# Interface mutations in a minibinder against an Imm45 family immunity protein

## The starting design

The starting design is a 69-residue minibinder that lays strands and loops across a largely nonpolar surface of its target, an Imm45 family immunity protein from Herbaspirillum. Every structure and binding outcome described here is computed rather than measured.

Target sequence: MDSDSHEKSLMSWQKLLTADLEEIAAGSVFRVKAQWPYEEFVDLMLVYLPGENTLHALIVCTGMKAGRVLVKLPLASDCGGRAISKDWIVENWNEWIYPDSLIADVLVTRRYEVSF

Starting binder sequence: MEYRKLDERGGRPDAAALTDDEIFFFFREGDNYVVFRKVLDPNDDDDVDEVETVPASEILDYIRRNVLR

In silico complex, binder last:
Amino acid sequence: MDSDSHEKSLMSWQKLLTADLEEIAAGSVFRVKAQWPYEEFVDLMLVYLPGENTLHALIVCTGMKAGRVLVKLPLASDCGGRAISKDWIVENWNEWIYPDSLIADVLVTRRYEVSF
Amino acid sequence: MEYRKLDERGGRPDAAALTDDEIFFFFREGDNYVVFRKVLDPNDDDDVDEVETVPASEILDYIRRNVLR
């Protein structure tokens, strides 16, 4: 086992708009800057959660609301392989995810890395 | 959506893990982790299902037993 893989240093945040990705896999986390009157951020994890007319959802990761489902995404977001389309989520961010946020300020990371 | 902007250290977990069935959130508190577990259920979108405190010295064993298969 290679315990010196240094996963603790690999949490790499990219701007969602300019990330060089076509799809966003389950386990990825979006970081959203809270709008006025709040200055803090919110982290949302993409999960595979199949249900009626949905395959994916965003789960709140931060604060006392951690674990709550923010939104169940429509089938149109799905691109297979337990992933969603980057173009879809960028185009639909304000309608489906966070109406009061600025998409240009949204960050994404491949996974919420653990550093123990 | 409204996040509590508590003056406390912020509510961001130090780590999270995702299995096919559950999400784990790990919050470091001193010599312990507070671990929140949520069972993924499309018909239940409420809060986390279980909270427990695990000594930091035992967290890797906890992960091996509960997260890794």
């Amino acid at each position: 086992m290679d315990s010196d893989s240094h996963e603790k240093s690999l949490m790499s945040w990219q701007k969602l708009l300019t990330a060089d990705l076509e799809e966003i896999a389950a386990g990825s986390v979006f970081r959203v800057k809270a709008q006025w009157p709040y200055e803090e951020f919110v982290d949302l994890m993409l999960v595979y959660l199949p249900g009626e007319n949905t395959l994916h959802a965003l789960i709140v990761c931060t604060g006392m609301k951690a674990g709550r489902v923010l939104v169940k995404l429509p089938l149109a977001s799905d691109c297979g392989g337990r992933a969603i389309s980057k173009d879809w989520i960028v185009e639909n961010w304000n309608e489906w995810i966070y109406p009061d946020s600025l998409i240009a300020d949204v960050l994404v990371t491949r996974r919420y890395e653990v550093s123990f | 959506m409204e996040y509590r902007k508590l003056d406390e250290r912020g509510g961001r977990p130090d780590a999270a893990a995702l299995t096919d069935d559950e999400i784990f959130f790990f919050f470091r508190e001193g010599d312990n982790y507070v671990v929140f577990r949520k069972v993924l259920d499309p018909n239940d979108d409420d809060d986390v299902d279980e909270v427990e405190t695990v000594p930091a010295s035992e967290i890797l064993d906890y992960i091996r037993r509960n997260v890794l298969r």

Binder residues L18, I23, F25 and L40 cover a patch that includes target M45, V47, I59 and C61. Near the end of the target chain, Y112 meets binder P13 and A16, while F116 is surrounded by binder A15, F26, Y33, I59, L60 and I63. Polar links include a salt bridge from binder D20 to target R82, and hydrogen bonds from binder G11 and K38 to the backbone of target G63 and G67, respectively.

All mutations are in the binder. Each is made in, and compared with, the incumbent, meaning the best design so far.

## The binder strands and the site around target F116

Y33L, in the fourth strand, leaves predicted binding unchanged. Leucine touches target F116 as tyrosine does, although binder L60 loses that residue and binder P13 loses target T62. An aromatic ring seems unnecessary here.

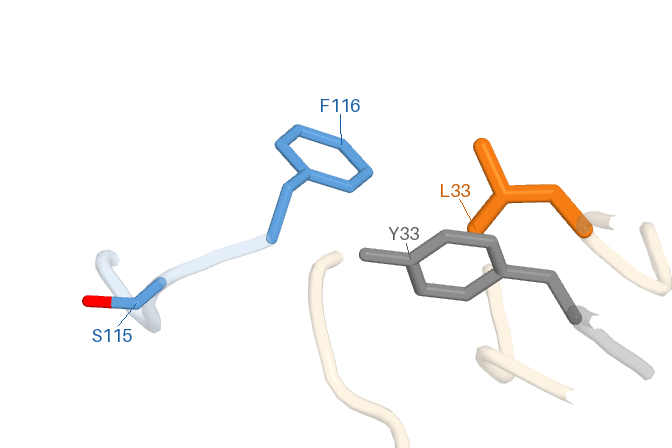
Y33L beside target S115 and F116, with the old side chain in gray, the new one in orange and target residues in blue. Dashes in these pictures mark polar contacts in a single prediction; some don't hold up in repeat predictions, and the text doesn't count them.

Y33W also ranks level with the starting design. The larger ring still meets target F116, while binder A15 and L60 lose touch with target V114 and F116, respectively. Position 33 appears to accept hydrophobic side chains of varied size, and tyrosine is retained.

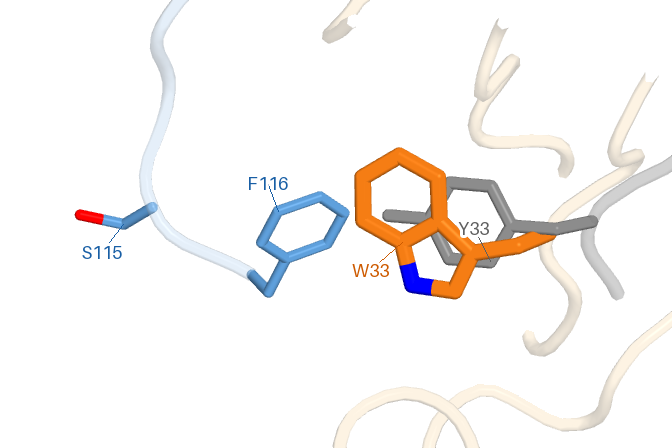
Y33W with target S115 and F116.

E2K reverses a charge in the first strand and is neither favored nor disfavored by the calculation. Neither side chain has a persistent target contact, and a new contact between binder F36 and target A66 brings no evident advantage.

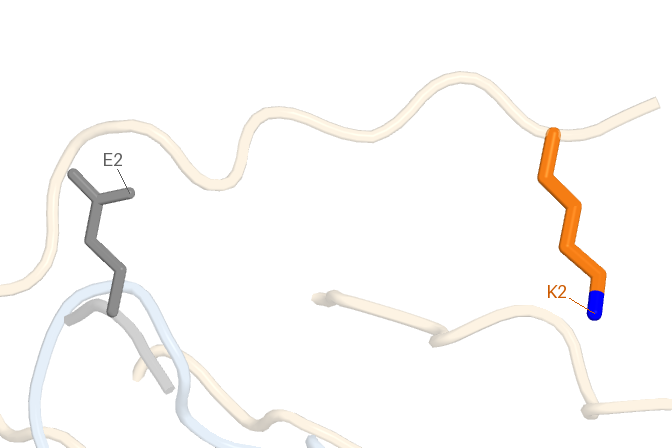
E2K, with the old binder laid onto the new pose and no target residue near enough to draw.

V48I, in the fifth strand, makes no appreciable difference to the ranking. Neither valine nor the slightly larger isoleucine engages the target consistently.

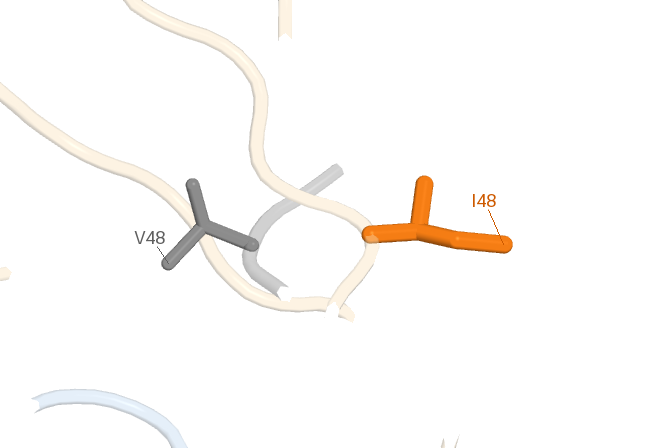
V48I, with the old binder superimposed on the new pose and no target residue within drawing range.

With A15S, in the second strand, predicted binding is unchanged. Alanine lies against target V114 and F116, whereas the more polar serine keeps only F116. The hydrogen bond from binder K38 to target G67 also disappears, at no apparent cost.

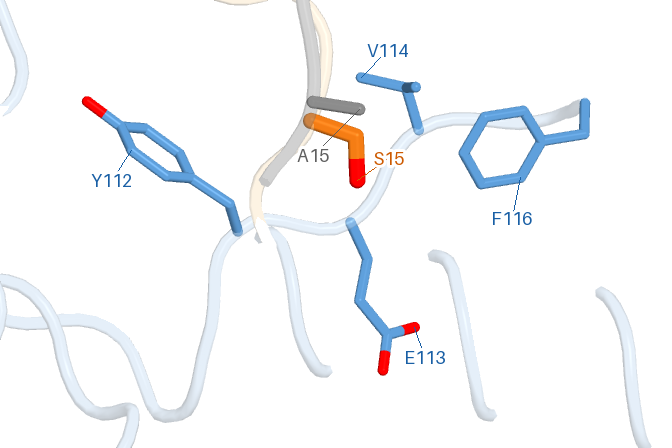
A15S among target Y112, E113, V114 and F116.

The Y3K mutant ranks alongside the incumbent. This first-strand position has no lasting target contact with either side chain, which probably explains why a ring and a positive charge serve equally.

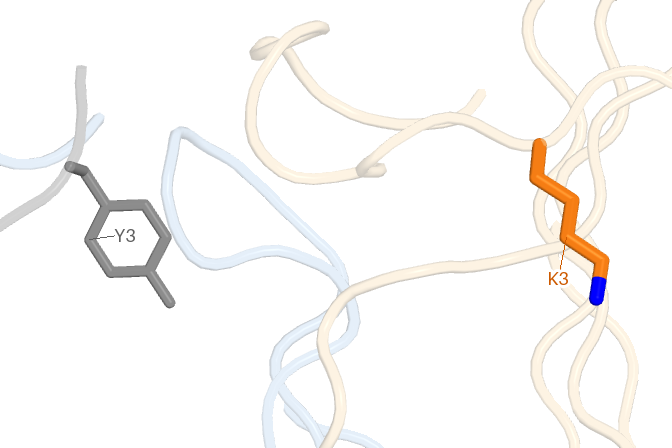
Y3K, with the old binder overlaid on the new pose and no target residue close enough to show.

F25L, in the third strand, leaves the modelled interface about as good as before. Leucine keeps the contact with target C61 and exchanges target G67 for A66. Binder R12 and F36 gain contacts with target R31 and A66, respectively, so small adjustments may offset the missing ring. The starting design remains the incumbent.

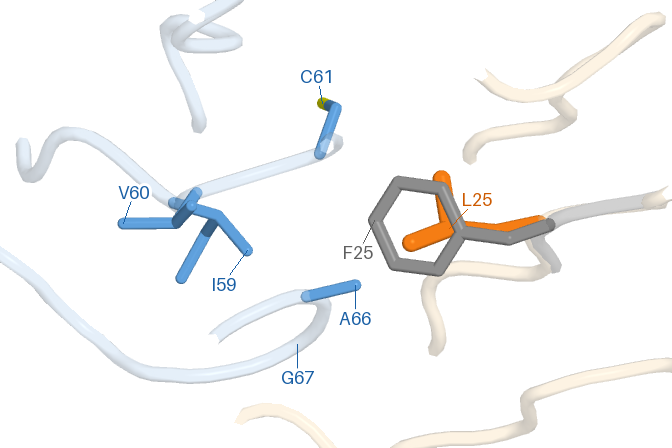
F25L facing target I59, V60, C61, A66 and G67.

## The binder loops beside target G63 and L49

D7S, in the loop after the first strand, ranks far higher and becomes the incumbent. Aspartate has no persistent target contact, whereas serine lightly brushes target G63, M64 and A66. Elsewhere, binder A16 gains a backbone hydrogen bond with target Y112 and binder K38 reaches target I59, although binder P13, A15 and F25 lose contact with target T62, V114 and G67, respectively. Since serine itself touches so little, a plausible inference is that removing a charge beside these uncharged target residues lets the whole binder seat better.

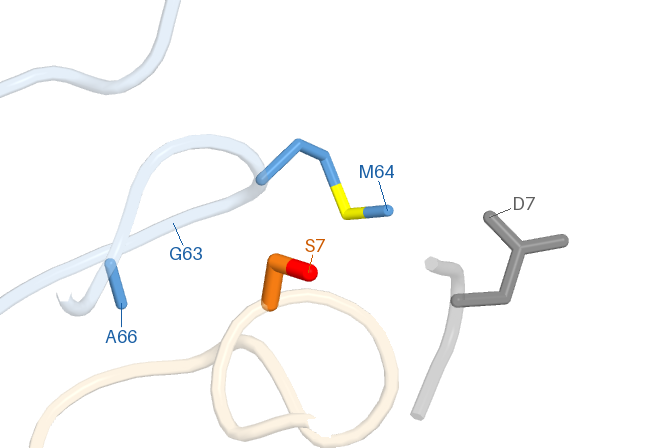
D7S near target G63, M64 and A66, with the old binder laid onto the new pose.

D41H, in the loop after the fourth strand, sharply reduces predicted binding. Both side chains only graze target L49, and binder K38 loses its contact with target I59. These small changes do not explain so large a drop, though the aspartate may help shape its own loop.

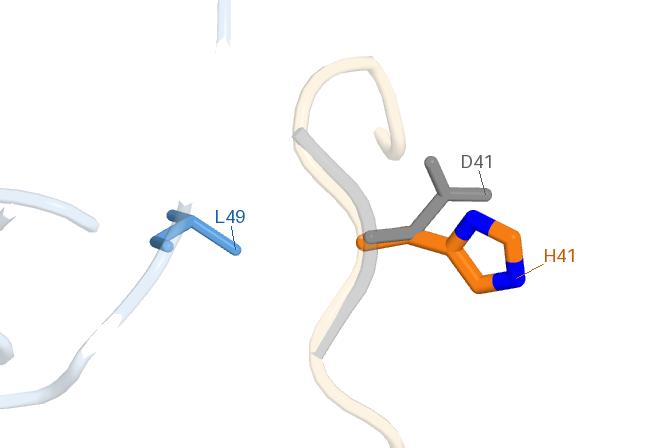
D41H next to target L49.

S7E is strongly disfavored by the calculation. Glutamate skims target M64, A66 and R68 but forms no salt bridge with the arginine. The backbone hydrogen bond from binder A16 to target Y112 is lost, as is the contact of binder L18 with target G27. Both acidic residues thus fare far worse than serine, suggesting that this site suits a small, neutral side chain.

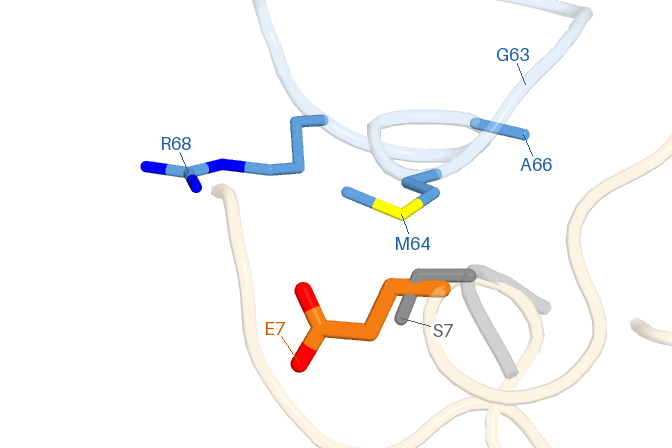
S7E with target G63, M64, A66 and R68.

With G10L, in the same loop, the modelled interface deteriorates greatly. Glycine sits at the edge of target G63, while leucine finds no stable partner. Binder L6 and A15 lose target A66 and F116, respectively, and the bond from binder A16 to target Y112 again disappears. Glycine may allow a backbone turn or close approach that leucine cannot. The D7S mutant remains the incumbent.

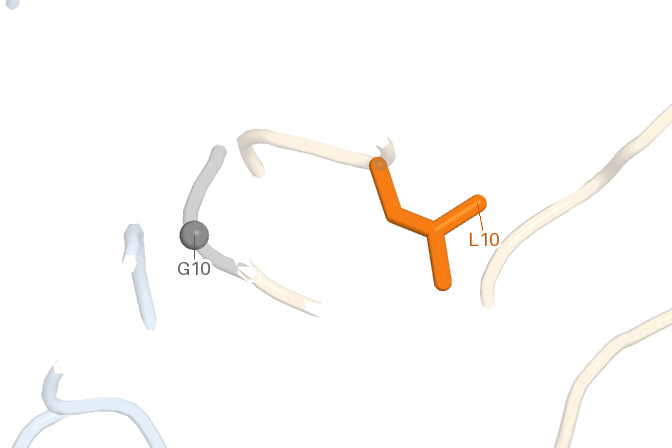
G10L, with the old binder superimposed on the new pose and no target residue near enough to draw.

## The fifth strand and its loop near target G67

D49Y, in the fifth strand, improves predicted binding and is carried forward. Aspartate has no regular contact with the target, but tyrosine rests against target G67 and hydrogen-bonds to its backbone. Glycine leaves the main chain exposed, which plausibly suits a flat ring tipped with a hydroxyl. Binder L6 also reaches target G67, binder S7 forms a backbone hydrogen bond with target A66, and binder P42 meets target P50. In exchange, binder I23 loses target V47, and binder K38 gives up both target I59 and its own bond to G67.

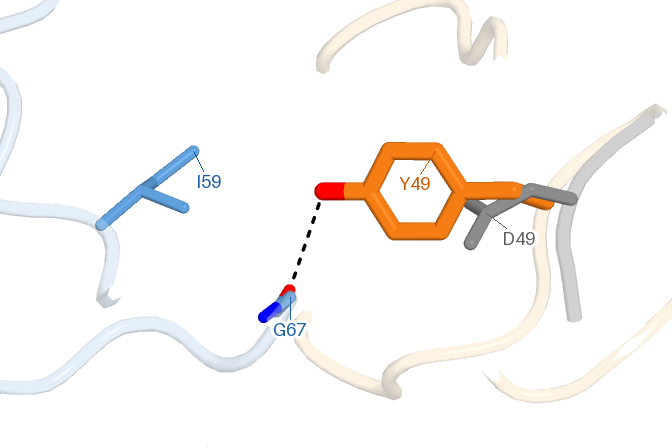
D49Y beside target I59 and G67.

D46S, in the preceding loop, ranks higher than D7S+D49Y and joins the incumbent. Aspartate only grazes target G67, and serine just as lightly touches target G67 and R68. The clearer change is at neighboring binder D45, which gains a backbone hydrogen bond with target V69 and a salt bridge with target K72. Removing one charge from a run of aspartates may let the loop settle against the target.

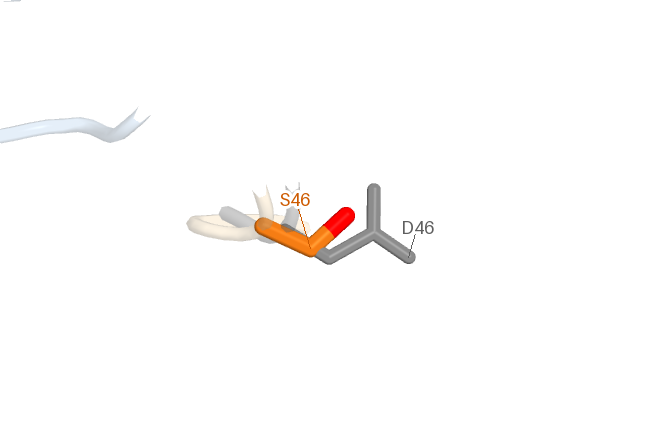
D46S, with no target residue close enough to be drawn.

V48I, now made in D7S+D46S+D49Y, again leaves predicted binding unchanged. Although its neighbor Y49 engages the target, binder position 48 has no sustained contact with either side chain, and valine stays.

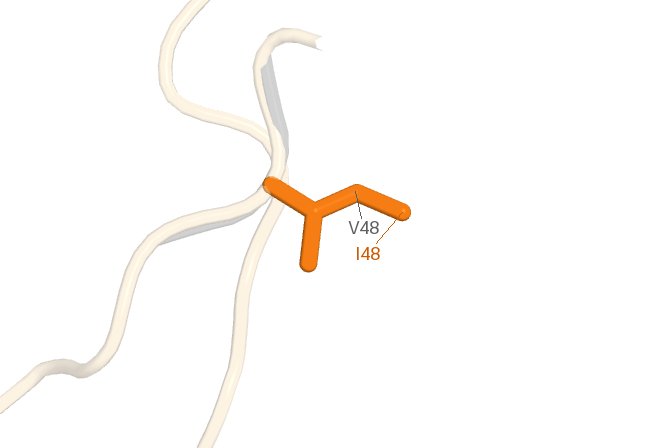
V48I, with no target residue within drawing range.

## The nonpolar surface around target V47, C61 and Y112

A16S, in the second strand, ranks far lower. Alanine lies against target Y112 and shares a backbone hydrogen bond with it, whereas the serine mutant cannot be placed reliably on the target. Its contacts therefore offer no explanation, but a hydroxyl may be poorly accommodated at a snug, nonpolar site.

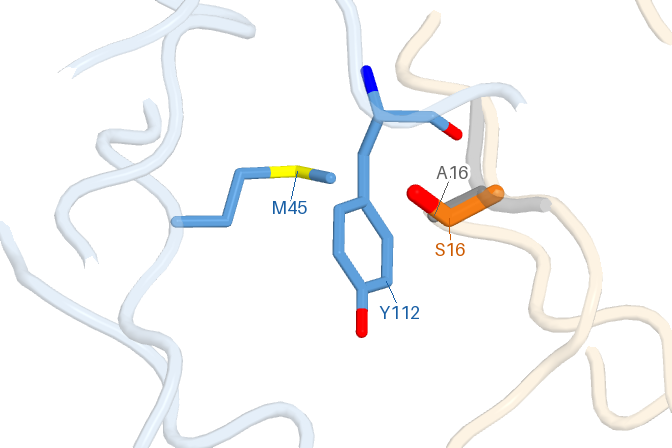
A16S near target M45 and Y112, with the mutant laid onto the earlier design's pose.

The calculation heavily disfavors L40D, in the loop after the fourth strand. Leucine covers target V47, and with aspartate the prediction yields no dependable arrangement of the complex. The likely cause is the replacement of a hydrophobic contact by a charge that is costly to bury.

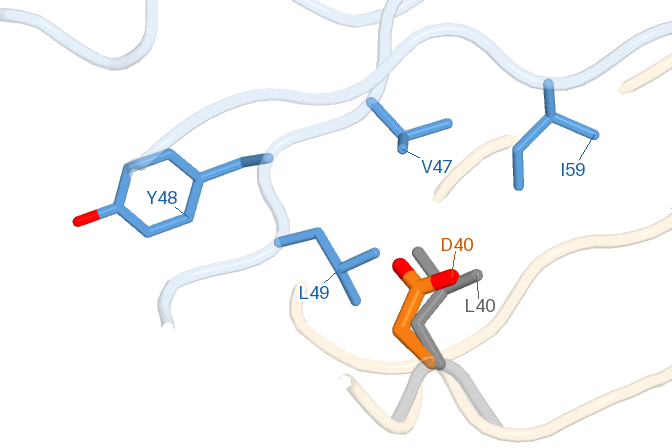
L40D with target V47, Y48, L49 and I59.

F25L, made in the present incumbent, greatly reduces predicted binding. Phenylalanine touches target C61, but leucine now holds no consistent contact. Binder S7 loses target K65 and its backbone bond to target A66, and binder D45 loses its backbone bond to target V69. The same mutation is neutral in the starting design, where leucine still reaches C61. The incumbent's added loop contacts may leave less freedom to adjust around a smaller side chain.

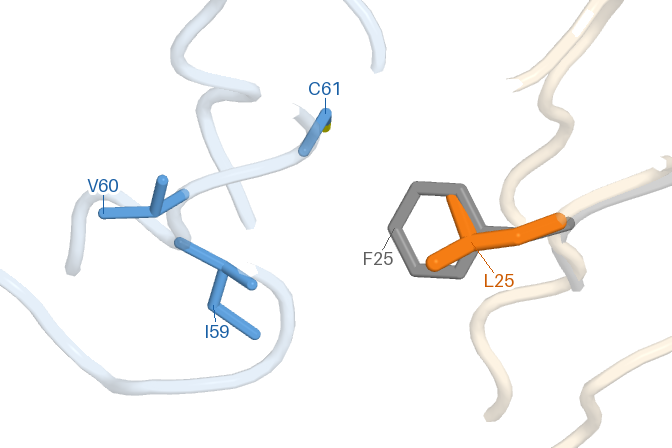
F25L opposite target I59, V60 and C61.

A15I, in the second strand, ranks about the same as the incumbent and is not kept. Alanine here contacts target E113 and F116, while the bulkier isoleucine only brushes target Y112 and E113. Binder F26 and Y33 also lose target F116, suggesting some latitude in how that ring is held.

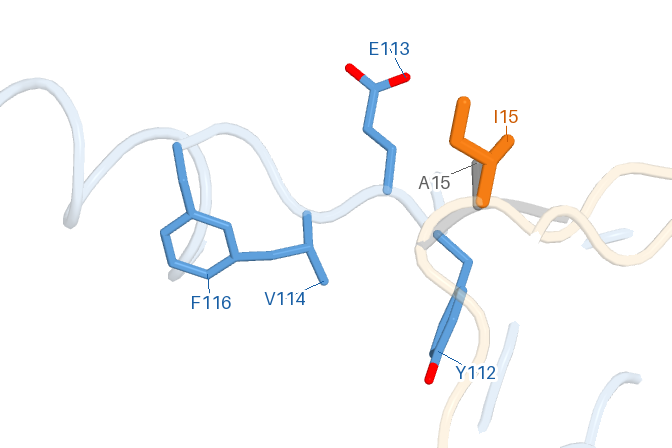
A15I among target Y112, E113, V114 and F116.

## The interface as a whole

The best design overall is D7S+D46S+D49Y, which ranks far higher than the start and has a confidently predicted interface.

Final binder sequence: MEYRKLSERGGRPDAAALTDDEIFFFFREGDNYVVFRKVLDPNDDSDVYEVETVPASEILDYIRRNVLR

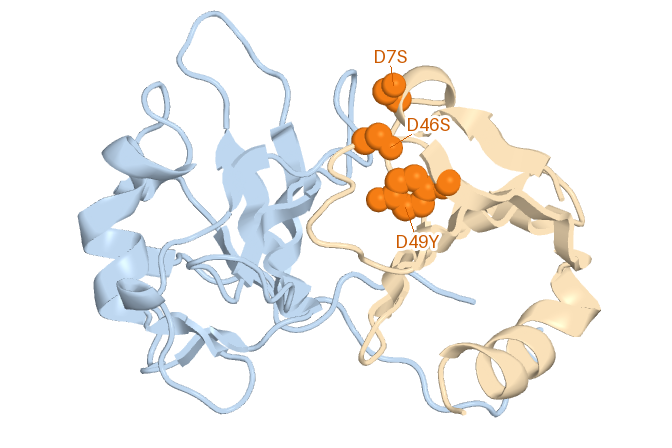
The whole final complex, with the target in pale blue, the binder in pale orange and side chains that differ from the start as orange spheres.

The predictions favor a binder that combines hydrophobic coverage with hydrogen bonds to exposed target backbone. Binder L18, I23, F25 and L40 cover the patch around target M45, V47, I59 and C61, while binder A15, F26, Y33, I59 and I63 surround target F116. Binder S7, G11, D14, A16 and D45 pair backbone to backbone with target A66, G63, V114, Y112 and V69, respectively. Binder D20 and D45 add salt bridges to target R82 and K72.

Among the binder side chains compared, the calculation prefers small, neutral serine at 7 and 46, glycine at 10, alanine at 16, leucine at 40 and tyrosine at 49. With these in place, it also favors the phenylalanine ring at 25, while positions 15 and 33 are more permissive. It argues against acidic residues at 7 and 40, bulk at 10 and a hydroxyl at 16. Removing negative charge is not favored everywhere, however: at 41, aspartate ranks far above histidine.